Target, a DUF433 domain-containing protein from a Verrucomicrobiota bacterium: MQVVEPITHIRRDERGVAWIDDSNTKVIEVAMDHVAYGWNAQEIHAAHPHLSLGAIHAALSYYHDHKVQLDEQMERQLENYRKLRAEAPGQLKRESLEKRLGAK

Starting minibinder: SKEFLKIVFKEIRKAREEGNPKRMFLYVIDLIKFLEQDPELFKVAMGHRKELEFLVGQAAEKMPELRSLLKSKLLKAIKIHLNQ

The site is mostly helical. The binder's first helix meets target Arg94 to Leu101, its second meets Tyr81 to Arg94, and a loop and its fifth helix reach Gln77 and the region from Glu29 to His48. All structures and outcomes here are computed predictions, not measurements. Each design is compared with the best so far, called the reference.

## Design 1

Problem: Is L26K+D30S+K76H predicted to make the binder stickier?

Solution: No, far less sticky. Originally, binder Leu26 rests against target Tyr81, Leu84 and Arg85, Asp30 pairs with target Arg85, and Lys76 touches target Tyr37. The variant cannot be placed reliably, so its contacts are unknown.

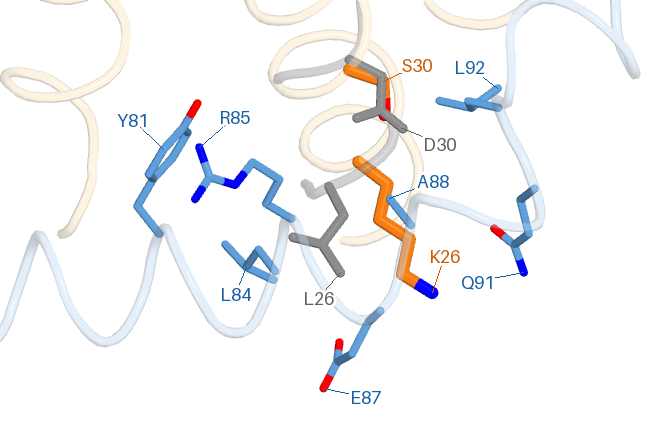
L26K and D30S near target Tyr81, Leu84 and Arg85, with old side chains gray, new ones orange and the target blue. Here and below, any dashes link polar atoms that lie close in one sampled model; some don't hold up in repeat predictions, and the text doesn't count them.

## Design 2

Problem: Is predicted binding gained or reduced with L75R?

Solution: Gained. In the fifth helix, arginine keeps leucine's packing against target Ala47 and His48, adding salt bridges to Glu29 and Asp33 and hydrogen bonds to His48 and the Glu29 backbone. A long, positive side chain apparently suits this acidic patch. This becomes the reference.

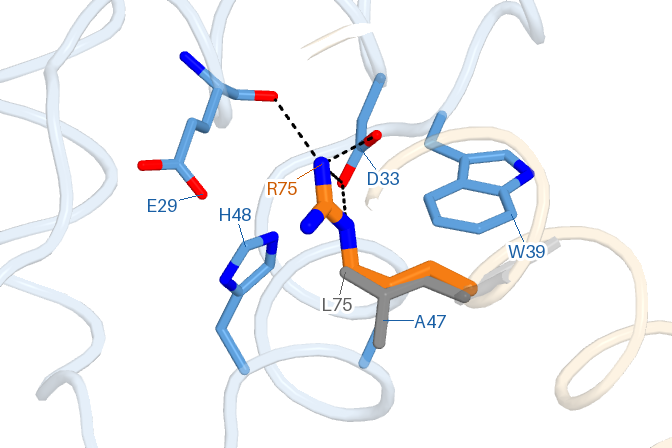
L75R beside target Glu29, Asp33, Ala47 and His48.

## Design 3

Problem: Tell me whether L26Y+D30G+K71Y gains or loses predicted affinity.

Solution: It loses affinity. Binder Tyr26 leaves target Tyr81 and Leu84 for the Pro89 loop. Gly30 and Tyr71 make no lasting contact, giving up salt bridges to target Arg85 and Glu29 respectively. Their separate costs are unknown.

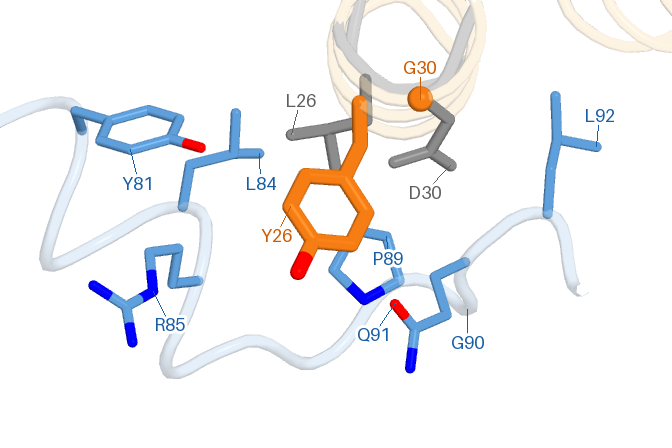
L26Y and D30G near target Tyr81, Arg85 and Pro89.

## Design 4

Problem: Is M63I+L66Q likely to make the binder stickier?

Solution: No, likely less sticky. In the binder's loop, Ile63 only grazes target Leu84, where methionine packed. Gln66 keeps target Tyr81 and hydrogen-bonds to the Gln77 backbone, but loses leucine's packing on Gln77 and Asn80. Thinner nonpolar coverage may be responsible.

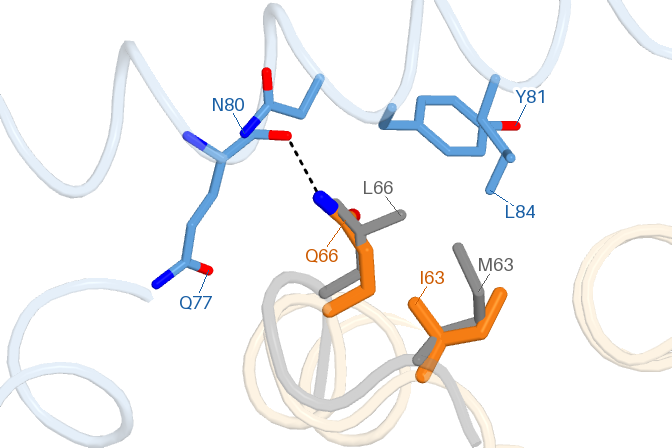
L66Q and M63I facing target Gln77, Asn80, Tyr81 and Leu84.

## Design 5

Problem: Is modelled binding gained or reduced with V8A+L66G?

Solution: Reduced. Binder position 8, in the first helix, is marginal to the interface either way. Gly66 has no side chain to replace leucine against target Gln77, Asn80 and Tyr81, making it the likelier cause.

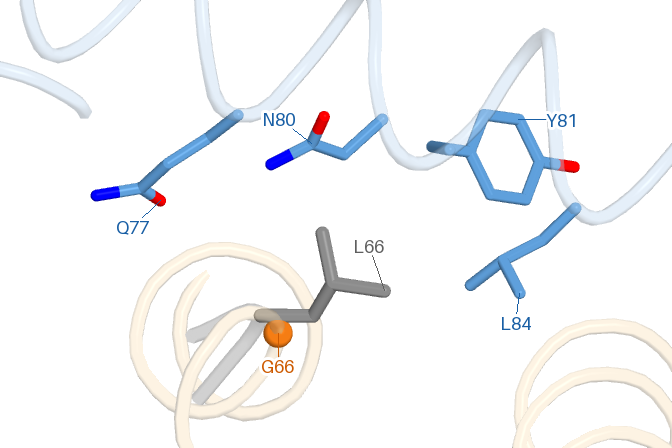
L66G opposite target Gln77, Asn80 and Tyr81.

## Design 6

Problem: Tell me whether L26Y+D30P gains or loses computed affinity.

Solution: It loses a great deal. Binder Tyr26 shifts from target Tyr81, Leu84 and Arg85 toward Ala88 and Pro89. Pro30 forfeits the salt bridge to target Arg85 and the hydrogen bond to the Leu92 backbone. Lacking a backbone NH, proline may also distort the second helix.

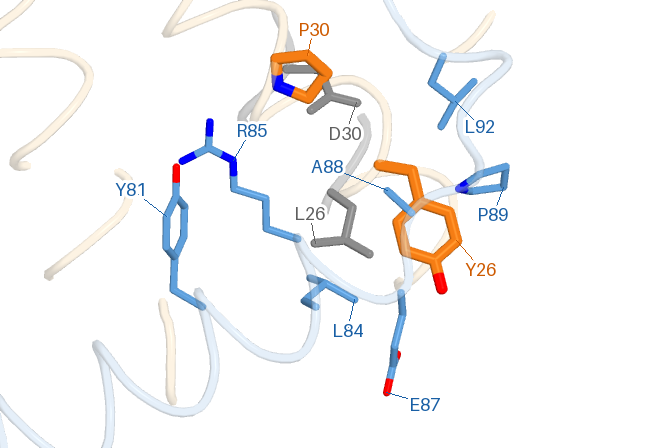
L26Y and D30P near target Arg85, Pro89 and Leu92.

## Design 7

Problem: Should we expect a stickier binder from F34H+R75M?

Solution: No, a less sticky one. Binder Phe34, in the second helix, covers target Leu92, Lys93, Arg94 and Leu97, while the smaller histidine reaches only Arg94. Met75 retains target Ala47 and His48 but none of arginine's salt bridges or hydrogen bonds. Either loss could matter.

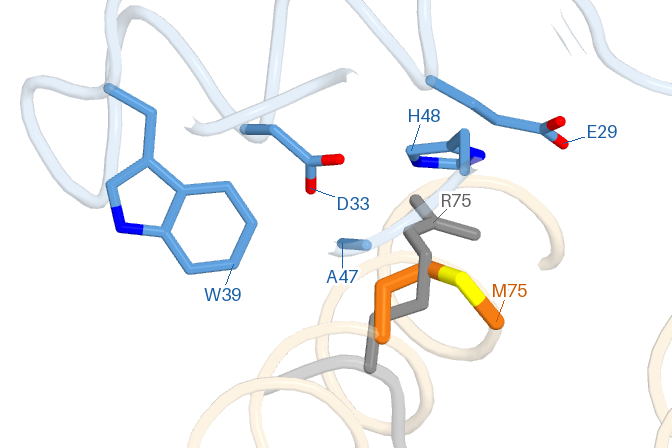
R75M beside target Glu29, Asp33, Ala47 and His48.

## Design 8

Problem: Is predicted binding gained or reduced with F4W+K22M+F25K?

Solution: Greatly reduced. In the reference, binder Phe4 nestles among target Arg94, Leu97, Glu98 and Leu101, Lys22 touches target Leu84, and Phe25 covers target Tyr81 and Leu84. Extra bulk at 4 or charge at 25 might be disruptive, but no dependable pose emerges to show it.

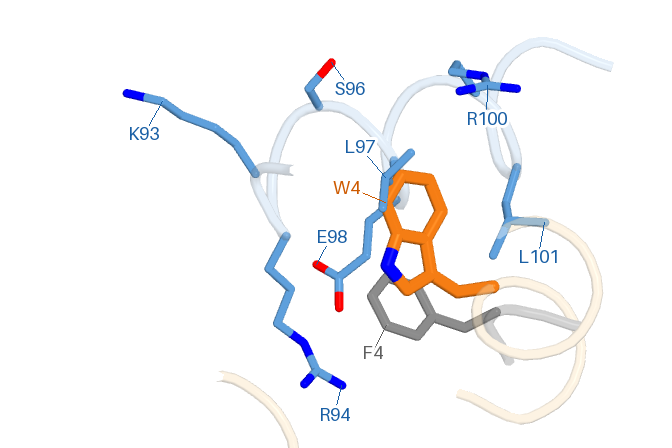
F4W, laid onto the earlier design's pose, near target Arg94, Leu97 and Leu101.

## Design 9

Problem: Tell me whether E65I+L66F+K79A gains or loses modelled affinity.

Solution: It loses affinity. Binder position 65 stays peripheral. Phe66 trades target Gln77 for Leu84, which binder Met63 no longer covers. In the fifth helix, Ala79 keeps target Trp39 but loses lysine's salt bridge to Glu43, with nothing in its place. No single cause stands out.

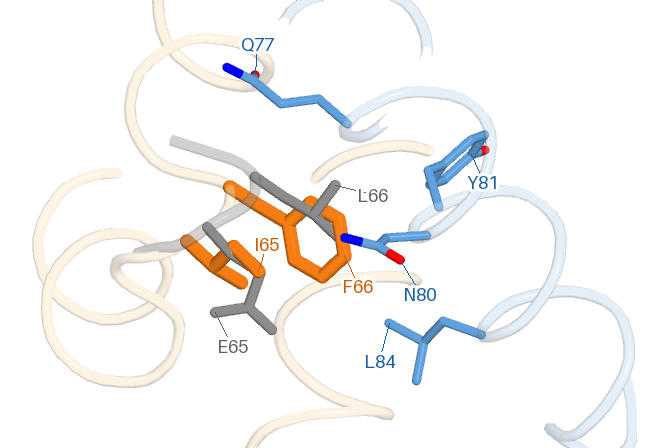
L66F and E65I near target Gln77, Asn80, Tyr81 and Leu84.

## Design 10

Problem: Is K73W+K79M likely to make the binder stickier?

Solution: Yes, likely stickier. Binder Lys73, also in the fifth helix, only brushes target Tyr37, whereas tryptophan packs against Tyr81. Met79 gives up the salt bridge to target Glu43 but spans Trp39, Ala46 and Ala47. Added nonpolar contact plausibly explains the gain, and both substitutions enter the reference.

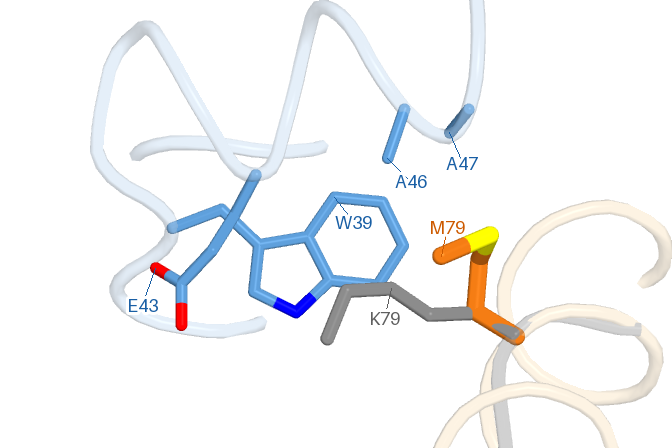
K79M among target Trp39, Glu43, Ala46 and Ala47.

## Design 11

Problem: Is computed binding gained or reduced with D30A?

Solution: Reduced. Alanine loses the salt bridge to target Arg85 and the hydrogen bond to the Leu92 backbone, while binder Leu26 and Ile29 slip off target Tyr81. This lone substitution suggests that aspartate anchors the second helix.

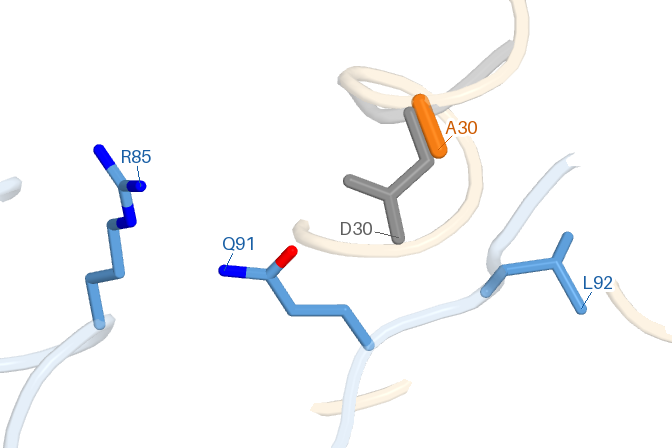
D30A near target Arg85, Gln91 and Leu92.

## Design 12

Problem: Tell me whether E3D+S68E+K71Y gains or loses predicted affinity.

Solution: It gains affinity. Binder Asp3 still touches target Leu101, and Tyr71 drops lysine's faint contact with target Glu29. In the fifth helix, Glu68 keeps serine's contact with target Met32, packs against Glu29, pairs with Lys26 and hydrogen-bonds to Gln77. Its reach and charge offer the likeliest explanation, though it is not tested alone. All three join the reference.

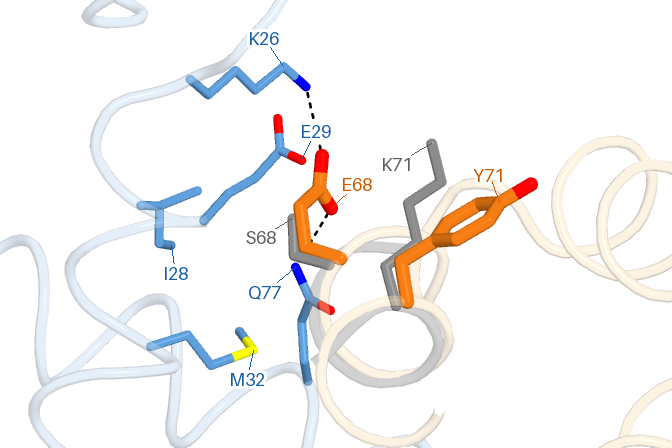
S68E and K71Y near target Lys26, Glu29, Met32 and Gln77.

## Design 13

Problem: Is L26F+S72G+W73M predicted to make the binder stickier?

Solution: No, less sticky. Binder Phe26 keeps leucine's partners and adds target Pro89. Gly72 loses serine's packing on target Met32 and its side-chain hydrogen bonds to Asp33 and Tyr37. Met73 leaves target Tyr81, making only a backbone hydrogen bond to Tyr37. The fifth helix probably grips less well.

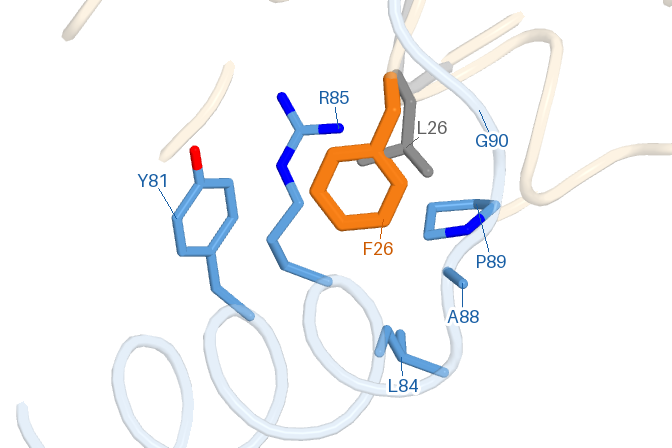
L26F beside target Tyr81, Leu84, Arg85 and Pro89.

## Design 14

Problem: Is modelled binding gained or reduced with K22E+Y27F+D38E?

Solution: Neither; it's about unchanged. Binder Glu22 loses lysine's salt bridge to target Glu87 but still touches Leu84. Phe27 keeps target Leu92, and Glu38, in a loop, preserves the pairing with target Arg94. The lost bridge seems dispensable here, and the reference stands.

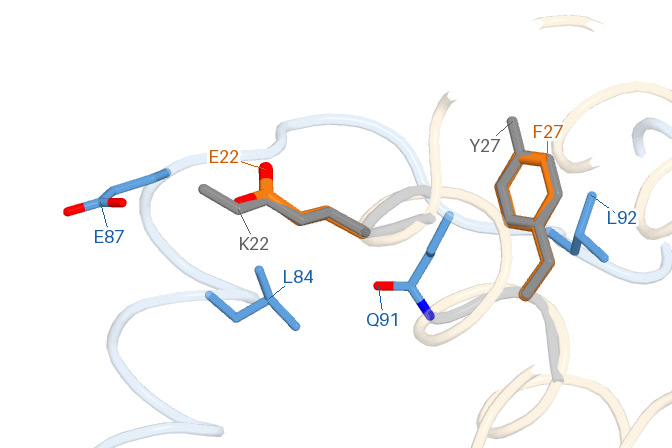
Y27F and K22E near target Leu84, Glu87 and Leu92.

## Design 15

Problem: Tell me whether E65R gains or loses computed affinity.

Solution: Neither; affinity stays about level. Both side chains merely skim target Gln77 and Asn80 from the binder's loop, so reversing the charge probably has little to act on.

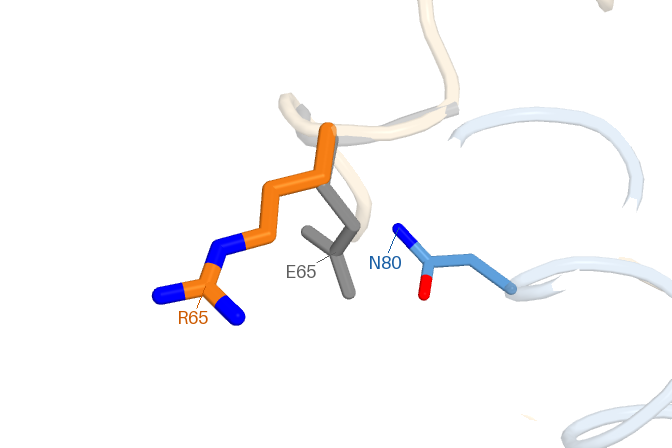
E65R near target Asn80.

## Design 16

Problem: Is F4W+E68R+R75E likely to make the binder stickier?

Solution: No, likely far less sticky. Binder Trp4 keeps phenylalanine's partners except target Glu98. Arg68 now faces positive target Lys26, and Glu75 faces negative target Asp33. Turning two salt bridges into like-charge encounters probably hurts, although much of the packing survives.

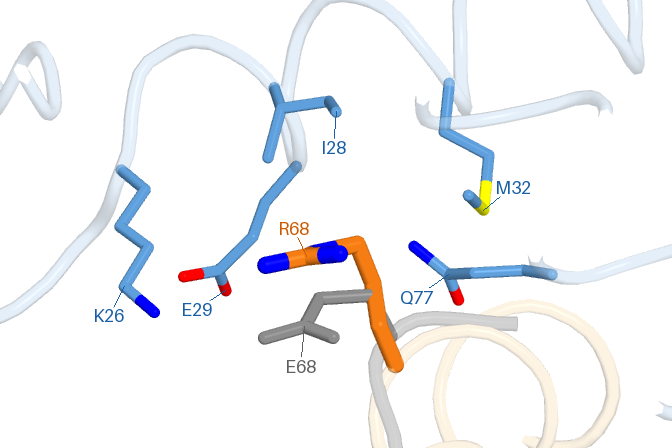
E68R near target Lys26, Ile28, Glu29, Met32 and Gln77.

## Design 17

Problem: Is predicted binding gained or reduced with I7D+Y27F?

Solution: Neither; it's essentially unchanged. Asp7, in the binder's first helix, touches target Leu101 as isoleucine does, and Phe27 keeps target Leu92 while adding Gln91. Position 7 may be exposed enough to tolerate a charge.

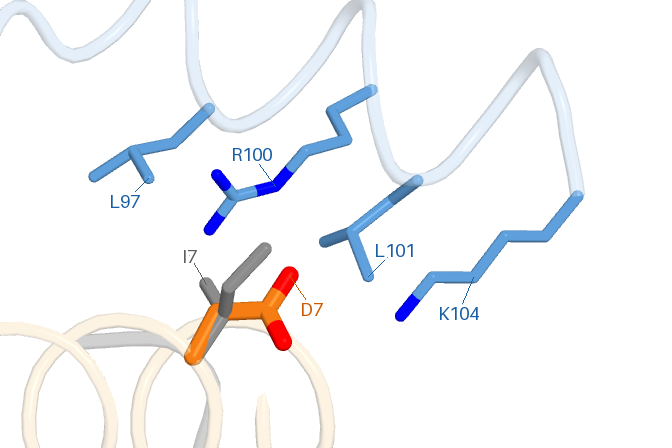
I7D near target Leu97, Arg100, Leu101 and Lys104.

## Design 18

Problem: Tell me whether I7L gains or loses modelled affinity.

Solution: Neither, to any clear degree. Leucine adds target Leu97 and Arg100 to isoleucine's contact with Leu101. The broader contact brings no evident benefit, so the reference keeps Ile7.

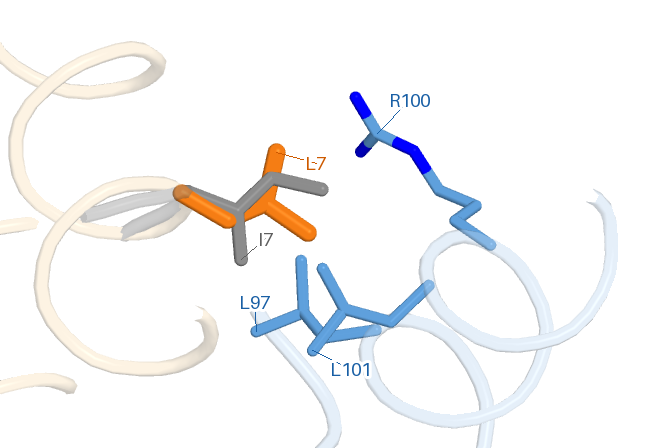
I7L beside target Leu97, Arg100 and Leu101.

## Design 19

Problem: Is Y27H likely to make the binder stickier?

Solution: No, likely unchanged. From the second helix, histidine rests against target Leu92 just as tyrosine does. A smaller ring appears to suffice, and the reference stays.

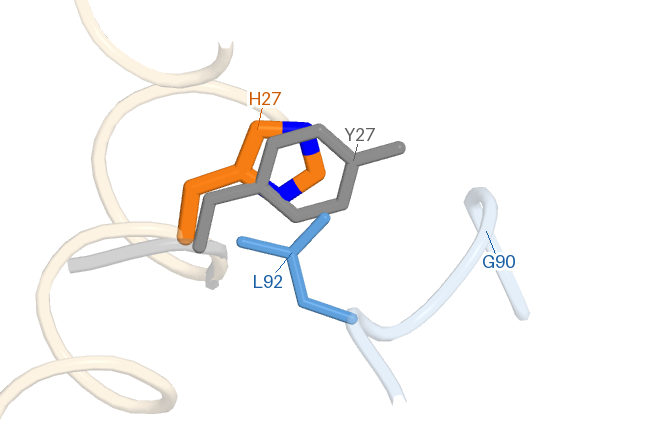
Y27H near target Gly90 and Leu92.

## What the target wants

The best is design 12, which carries E3D+S68E+K71Y+K73W+L75R+K79M. Its interface is modelled with confidence, and it is predicted to bind far better than the start.

Final sequence: SKDFLKIVFKEIRKAREEGNPKRMFLYVIDLIKFLEQDPELFKVAMGHRKELEFLVGQAAEKMPELRELLYSWLRKAIMIHLNQ

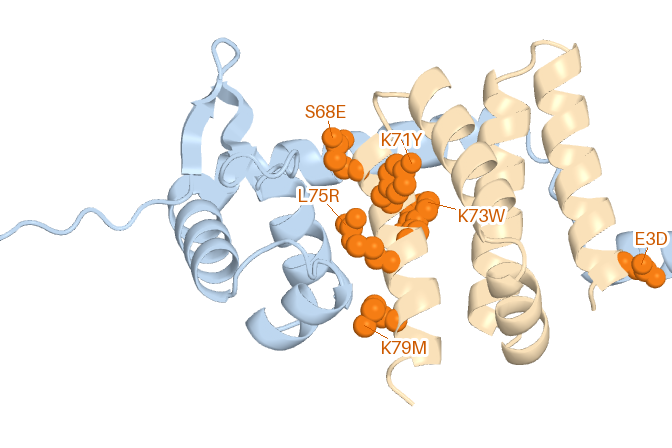
The final complex, with the target pale blue, the binder pale orange and side chains that differ from the start as orange spheres.

The predictions favor matched charges: binder Asp30 against target Arg85, and binder Arg75 against target Asp33 and His48, each supported by a single substitution. An acidic side chain at binder position 68, facing target Lys26, also appears favored.

Around these, the evidence comes from combined substitutions. It favors nonpolar packing by binder Leu26, Leu66 and Trp73 on target Tyr81, binder Phe25 and Met63 on target Leu84, binder Phe4 and Phe34 around target Leu97, and binder Met79 on target Trp39, Ala46 and Ala47. Binder Ser72 supplies a small hydrogen-bonding side chain for target Asp33 and Tyr37.

Binder positions 7, 27 and 65 tolerate the replacements tried. The predictions argue against removing the carboxylate at 30, especially for proline, against glycine at 66 or 72, and against reversing the charges at 68 and 75.